# Shaping a nanobody against a MarR family regulator

An arginine, the last residue but one in the target, marked one edge of this binding site, its positive charge sitting beside a terminal aspartate. The target was a MarR family transcriptional regulator from Gammaproteobacteria, and the site combined several helices, a proline-containing loop and a strand. All structures and changes in binding described here came from computation, not experiment.

Target: MKTLNPRGKTLVELWLASERLSARIDHSLGAVHGIGYVEFMVLYQLASSPDQRMRRVDLASAIGRTASGVTRLLKPMEKIGLVERDVSERDARVSLVALTRTGRSRLDEALTTVNELGARLTNALGDSQLDSAAAALAILRD

Starting nanobody: QVQLQESGGGLVQAGGSLRLSCAASGSNFKNVEMGWYRQAPGKQREFVAISGPYLINYAGSVKGRFTISRDNAKNTVYLQMNSLEPEDTAVYYCNVRIYGRSYWGQGTQVTVSA

Here is the predicted structure of the unmutated complex.
């Protein structure tokens, strides 16, 4: 009978923790700001990109979604003015998704909620544990 | 294309200070996450510090001794390293993350003698 070794068990625990925490974050963001966690991550990725814009394919890769899934996600966000379609100055055939002023404002408001959730959802971790976890995740997300 | 050039490494005695610089080119880096990693001989590369639009963070082993900063006009990120210890001896690598992808410099050697 095969069992998980410590590294394999770590991957399984990461998935379980991520699913549980994401569900709580998604619920709170929806209730307070009218956007889910994946919409928050779209805004966060755009805000952290050159000129606050990305090609649709790069955004899909960054959030672990298909190109069609991102298109479906972006439509309602565009309709309420959080993002907009743009074109590359270097190549007009390149379609970009750009963060709007409204989208940036919504992101900034949502960051407050994420910080409050972080305090509650990680309160069982000491400062040293939190620092170690953040360092490990920074390596793993490369 | 994205290019990263580290500088400022060298030999320093324990307790001393160094300031590393990384000049970036080939993109607009204003909102981009930029940071530092290091690798000692025979060890894995490890996180040191990161600076982004919403986040500045440090490895626990360098908190209080190292400071990351940036000059967006020069597309340059800095690592001020104070109270250096022999355990800080490593090649230090500049990192930028654009569209979820990491780009790396060639590294600069920091050697801290006892």

Numbering runs sequentially along each chain, without an antibody scheme. Each variant was built on and compared with the best design so far, called the reference. Edits always refer to the nanobody.

## Variant 1: Lys30Arg

Lys30Arg was predicted to be about neutral. In CDR1, Lys30 had made no consistent contact, whereas arginine formed a salt bridge with target Asp51. Elsewhere, the nanobody's Glu33 traded its salt bridge with target Arg141 for a hydrogen bond to target Tyr44, so the changes may have offset one another. The edit was not kept.

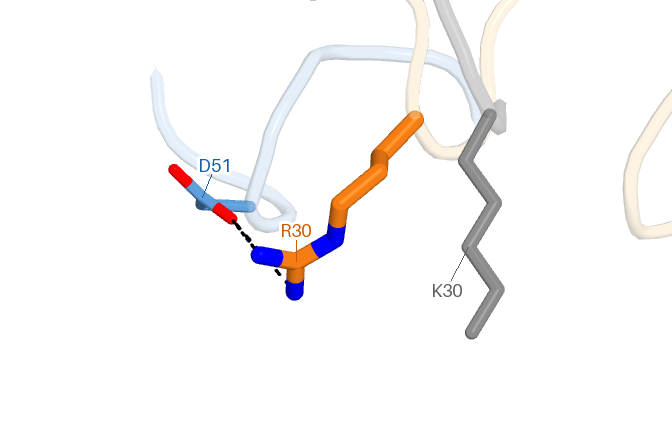
Lys30Arg near target Asp51, with the old side chain gray, the new one orange and target residues blue. These views use one predicted model apiece and draw its polar contacts as dashes; the description keeps to bonds found in a majority of the models.

## Variant 2: Ser27Arg + Arg97Lys

Ser27Arg + Arg97Lys brought a large predicted loss and was discarded. Ser27 in CDR1 had only grazed target Pro50, while Arg97 in CDR3 had formed a salt bridge with target Asp142 and lain against the like-charged Arg141. The variant had no reliable binding pose, and neither edit could be singled out.

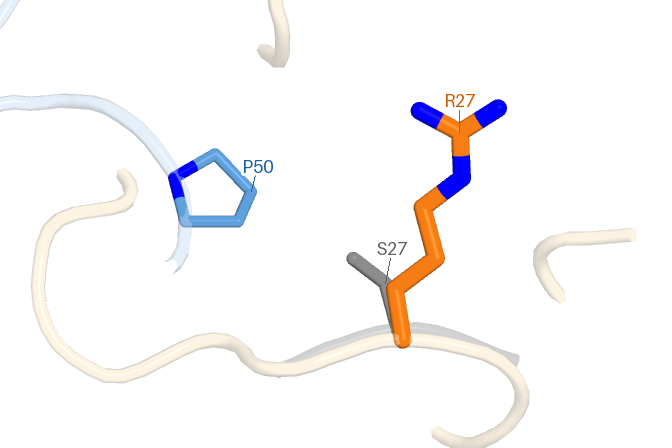
Ser27Arg near target Pro50, overlaid on the reference pose.

## Variant 3: Tyr99Asn

Tyr99Asn gave a large predicted loss and was dropped. The CDR3 tyrosine had rested against target Ser49, Pro50, Met54 and Asp58. With the smaller asparagine, no dependable pose emerged, suggesting that this reference relied on the ring's broad contact.

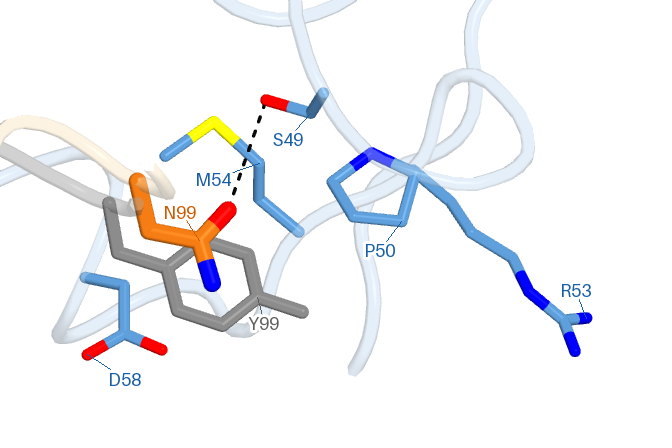
Tyr99Asn with target Ser49, Pro50, Met54 and Asp58.

## Variant 4: Arg97Gly

Arg97Gly was rejected after a large predicted loss. Glycine removed the side chain that had reached target Arg141 and Asp142, and the complex could not be modelled confidently. Lost contact or a more flexible CDR3 may have been responsible.

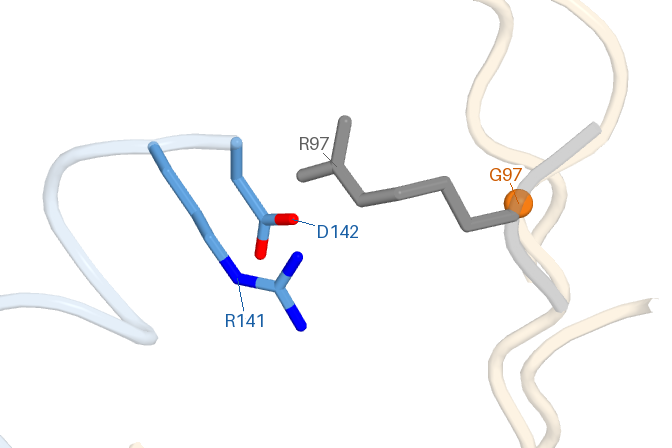
Arg97Gly near target Arg141 and Asp142, overlaid on the reference pose.

## Variant 5: Tyr99Ile

With Tyr99Ile came a large predicted loss, so tyrosine stayed. Isoleucine is hydrophobic but branched rather than flat, and the pose became uncertain. Hydrophobicity alone apparently could not replace the ring between target Pro50 and Met54.

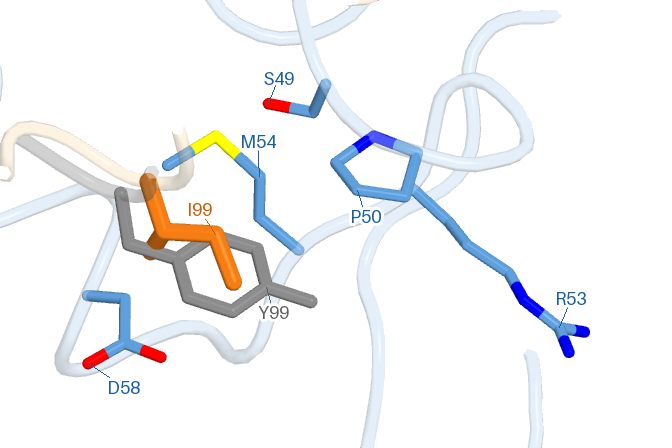
Tyr99Ile with target Ser49, Pro50, Met54 and Asp58.

## Variant 6: Asn31Thr + Ser102Gly

Asn31Thr + Ser102Gly left predicted binding essentially unchanged. In CDR1, Asn31 had touched target Ser48; threonine instead hydrogen-bonded to the Ser49 backbone and touched Gln52. In CDR3, glycine gave up the serine's hydrogen bond to target Asp142. One polar contact may have paid for the other, and neither edit was retained.

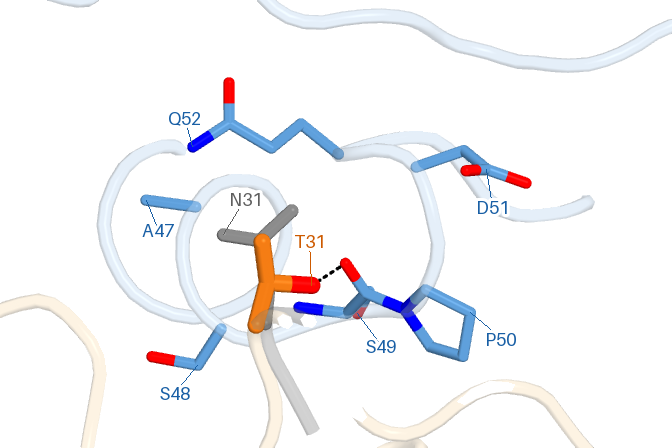
Asn31Thr beside target Ser48, Ser49 and Gln52.

## Variant 7: Tyr99Arg

Tyr99Arg produced a large predicted loss and was set aside. Arginine might in principle have paired with target Asp58, but no credible pose was found. A flexible, charged chain seemed a poor substitute for the ring against target Pro50 and Met54.

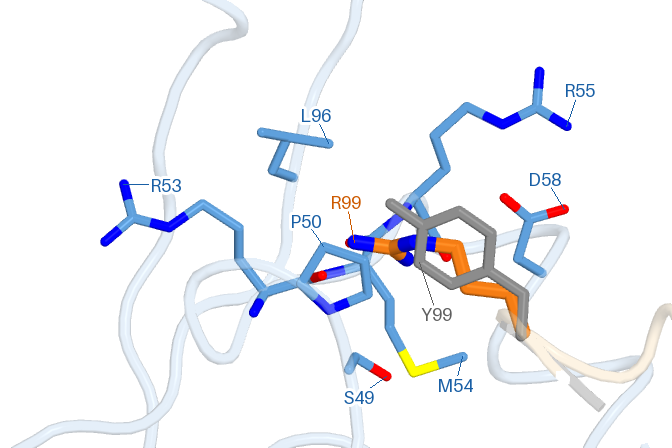
Tyr99Arg near target Pro50, Met54, Arg55 and Asp58, overlaid on the reference pose.

## Variant 8: Arg97Glu

Reversing the charge with Arg97Glu led to a large predicted loss, and the reference stood. The pose was unresolved. Glutamate could complement target Arg141, but it would also replace the salt bridge to Asp142 with a likely repulsion.

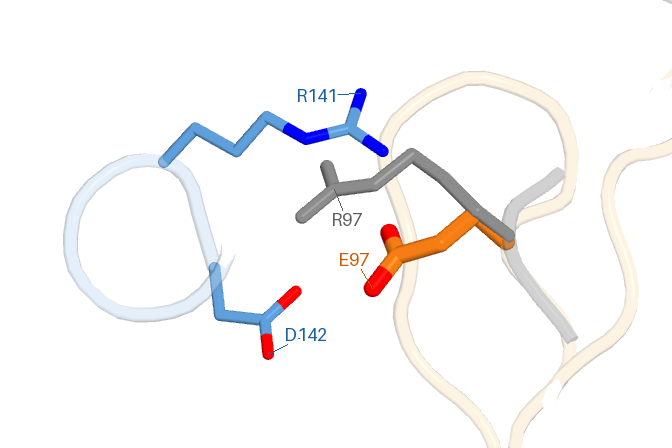
Arg97Glu near target Arg141 and Asp142, overlaid on the reference pose.

## Variant 9: Ser27Phe + Tyr54Ala

Ser27Phe + Tyr54Ala showed a large predicted loss and was not kept. Ser27 was peripheral, whereas Tyr54 in CDR2 had nestled among the target's helical Tyr44, Ala47, Leu107 and Leu111 and hydrogen-bonded to Asp108. Emptying that pocket was the likelier reason that no firm pose remained, although the edits were not separated.

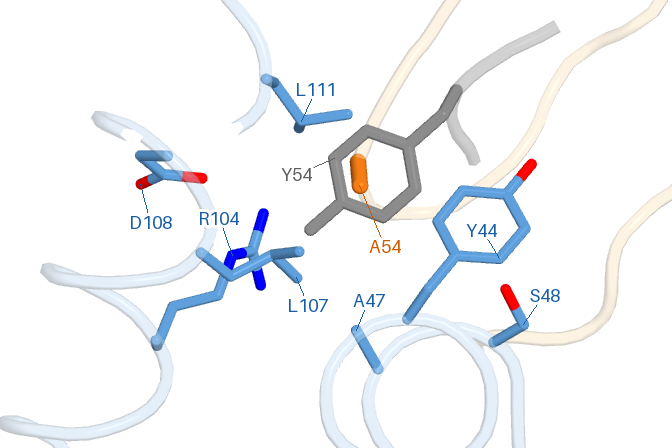
Tyr54Ala among target Tyr44, Ala47, Leu107, Asp108 and Leu111.

## Variant 10: Pro53Val + Leu55Ile

Pro53Val + Leu55Ile yielded a predicted gain and became the reference. In CDR2, Pro53 had pressed against target Ser48, while valine merely brushed Ala47. Isoleucine, like leucine, scarcely reached target Tyr44. The nanobody's Glu33 switched from target Arg141 to Tyr44, but it had also done so in the neutral variants. The contacts therefore did not explain the gain; the two β-branched residues may have altered how the loop presented Tyr54.

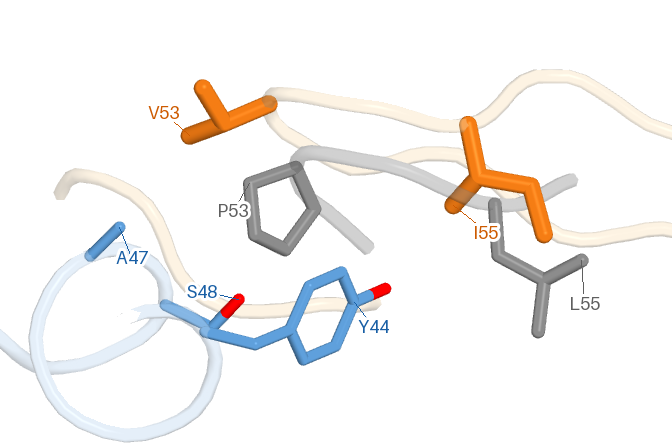
Pro53Val + Leu55Ile beside target Tyr44, Ala47 and Ser48.

## Variant 11: Gly100Tyr + Ser102Tyr

For Gly100Tyr + Ser102Tyr, the result was a large predicted loss, and both edits were dropped. In CDR3, Gly100 had lightly touched target Gln45, Met54 and Ala62, and Ser102 had hydrogen-bonded to Asp142. No trustworthy pose was obtained, perhaps because the added rings crowded the loop.

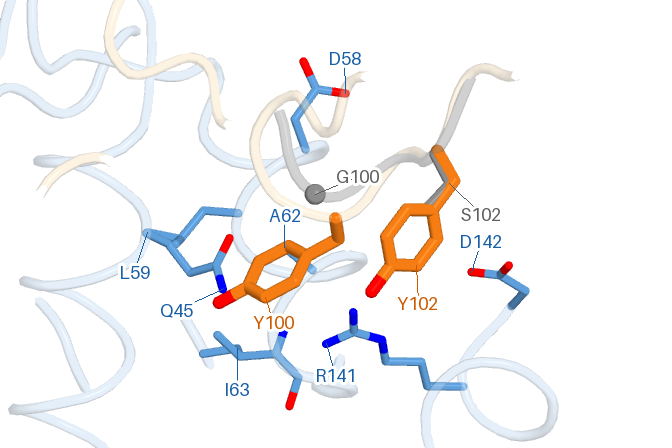
Gly100Tyr + Ser102Tyr near target Gln45, Ala62 and Asp142, overlaid on the reference pose.

## Variant 12: Ile98Pro + Gly100Ser

Ile98Pro + Gly100Ser was discarded with a large predicted loss. Ile98 had leaned on target Pro50, and the variant could not be placed reliably. Introducing proline and removing glycine both restrict the backbone, so either may have distorted CDR3.

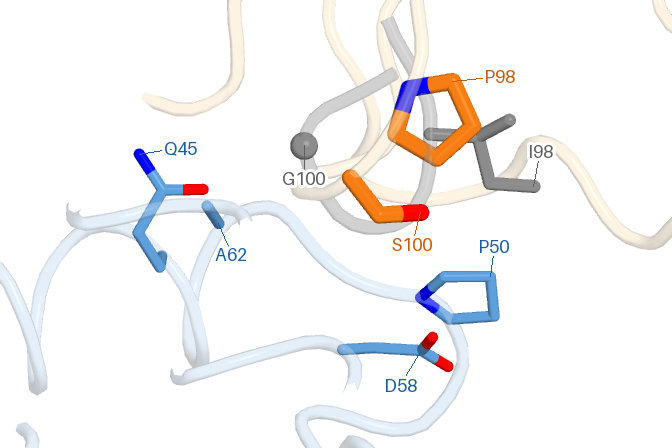
Ile98Pro + Gly100Ser near target Gln45, Pro50, Asp58 and Ala62, overlaid on the reference pose.

## Variant 13: Asn28Tyr + Arg97Trp

Asn28Tyr + Arg97Trp incurred a large predicted loss and was not adopted. Asn28 in CDR1 had touched target Pro50 and hydrogen-bonded to Asp51, while Arg97 had paired with target Asp142. Either ring might have fitted poorly, but with no settled pose the cause remained open.

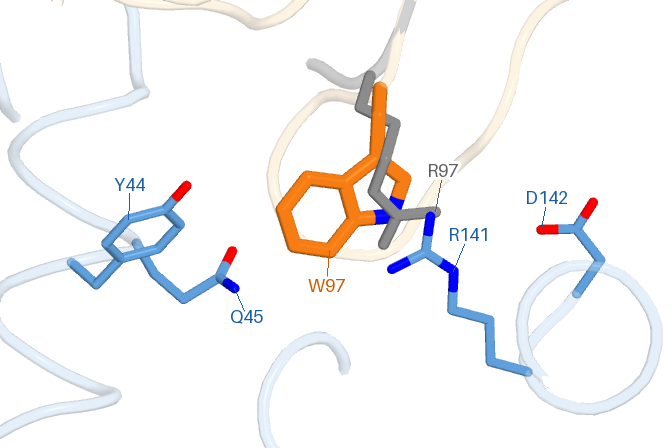
Arg97Trp near target Gln45, Arg141 and Asp142, overlaid on the reference pose.

## Variant 14: Ile98Val + Tyr99Arg

Ile98Val + Tyr99Arg caused a large predicted loss, leaving the reference in place. Both original residues had contacted target Pro50, with Tyr99 also covering Ser49 and Met54. The uncertain pose echoed that of Tyr99Arg alone, so the arginine may have been enough to account for it.

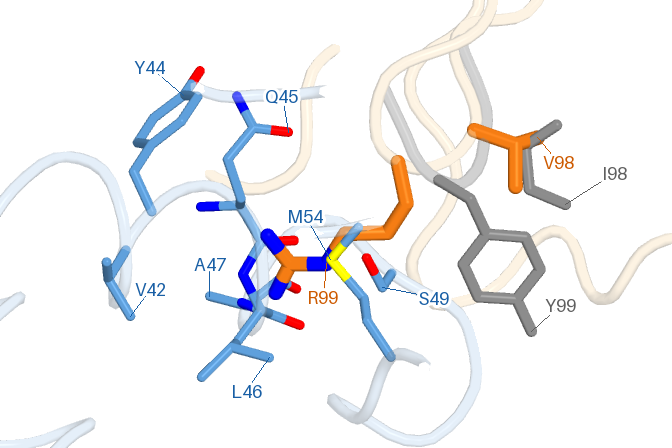
Ile98Val + Tyr99Arg near target Gln45, Ser49 and Met54, overlaid on the reference pose.

## Variant 15: Arg97Tyr

Arg97Tyr delivered a predicted gain and was carried forward. Tyrosine surrendered the salt bridge with target Asp142 but lay against Arg141, where there had been two positive charges close together. Relief of that repulsion, with an aromatic face suited to arginine, plausibly helped. The nanobody's framework Tyr37 also gained contact with target Ala135 and Ala138, while its Asn28 lost the hydrogen bond to target Asp51.

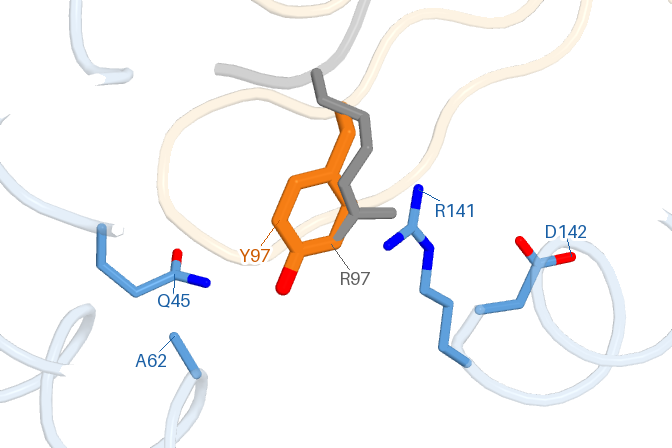
Arg97Tyr with target Gln45, Ala62, Arg141 and Asp142.

## Variant 16: Tyr97Gln + Tyr99Asn

Tyr97Gln + Tyr99Asn registered a predicted gain and became the reference. Glutamine hydrogen-bonded to target Arg141 where the ring had rested against it, and the nanobody's Gly100 backbone bonded to the same arginine. Asn99 contacted target Met54 and Asp58, while positions 98 and 99 both let go of target Pro50.

Tyr99Asn alone had given a large predicted loss in the starting design. Here, the new bonds to Arg141 may have made the ring dispensable, although CDR2 also differed and neither edit was tested alone in this background.

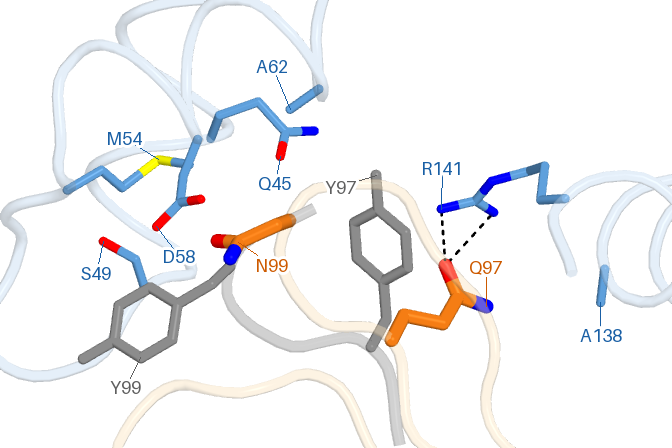
Tyr97Gln + Tyr99Asn with target Met54, Asp58 and Arg141.

## Variant 17: Glu33Trp + Ala59His

Glu33Trp + Ala59His resulted in a large predicted loss and was rejected. Glu33 in CDR1 had touched and hydrogen-bonded to target Tyr44, whereas Ala59 in CDR2 had hardly reached target Asp131. No convincing pose remained. Replacing the carboxylate with a bulky ring was a plausible cause, but histidine could also have contributed.

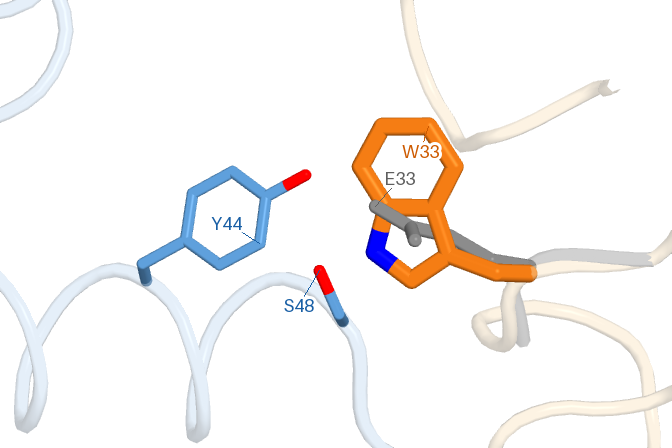
Glu33Trp near target Tyr44 and Ser48, overlaid on the reference pose.

## What the predictions favor

The best design was variant 16, carrying Pro53Val + Leu55Ile + Tyr97Gln + Tyr99Asn, the third of these replacing the original Arg97. It showed a large predicted gain over the start and a confidently modelled interface.

Final nanobody: QVQLQESGGGLVQAGGSLRLSCAASGSNFKNVEMGWYRQAPGKQREFVAISGVYIINYAGSVKGRFTISRDNAKNTVYLQMNSLEPEDTAVYYCNVQINGRSYWGQGTQVTVSA

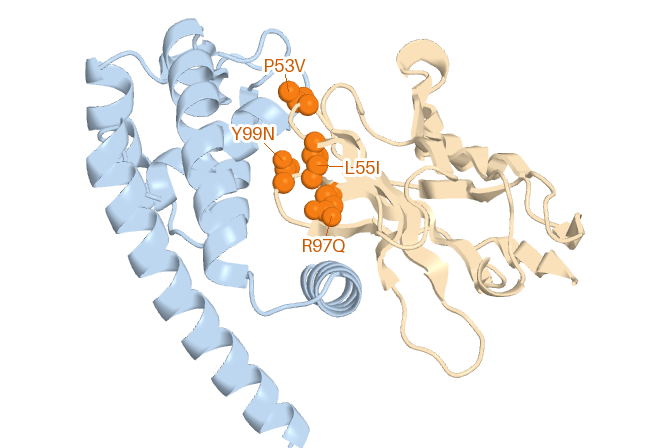
The final complex, with the target pale blue, the nanobody pale orange and side chains differing from the start as orange spheres.

The predictions favored an uncharged partner for target Arg141 at nanobody position 97: tyrosine, or glutamine alongside Asn99. Glycine and glutamate fared badly there, as did lysine and tryptophan in paired edits. Position 99 preferred tyrosine in the starting design and accepted asparagine in the later setting. Isoleucine and arginine were disfavored where tried.

Elsewhere, the favored design filled the target's pocket around Tyr44, Leu107 and Leu111 with the ring of nanobody Tyr54, which hydrogen-bonded to target Arg104 and Asp108. The β-branched Val53 and Ile55 flanked it, and nanobody Glu33 supplied a polar partner for target Tyr44. CDR1 held the target's Ser49–Pro50 loop, while framework Tyr37, Arg45, Phe47 and Trp104 covered the target helix from Asp131 to Ile139.

The predictions argued against shrinking nanobody Tyr54, stiffening CDR3 or adding bulk at positions 33, 100 and 102, though each caution rested on paired edits. An extra salt bridge to target Asp51 brought no predicted benefit. What this target appeared to want was an aromatic anchor in its helical pocket and a compact CDR3 offering neutral hydrogen-bond partners to Arg141.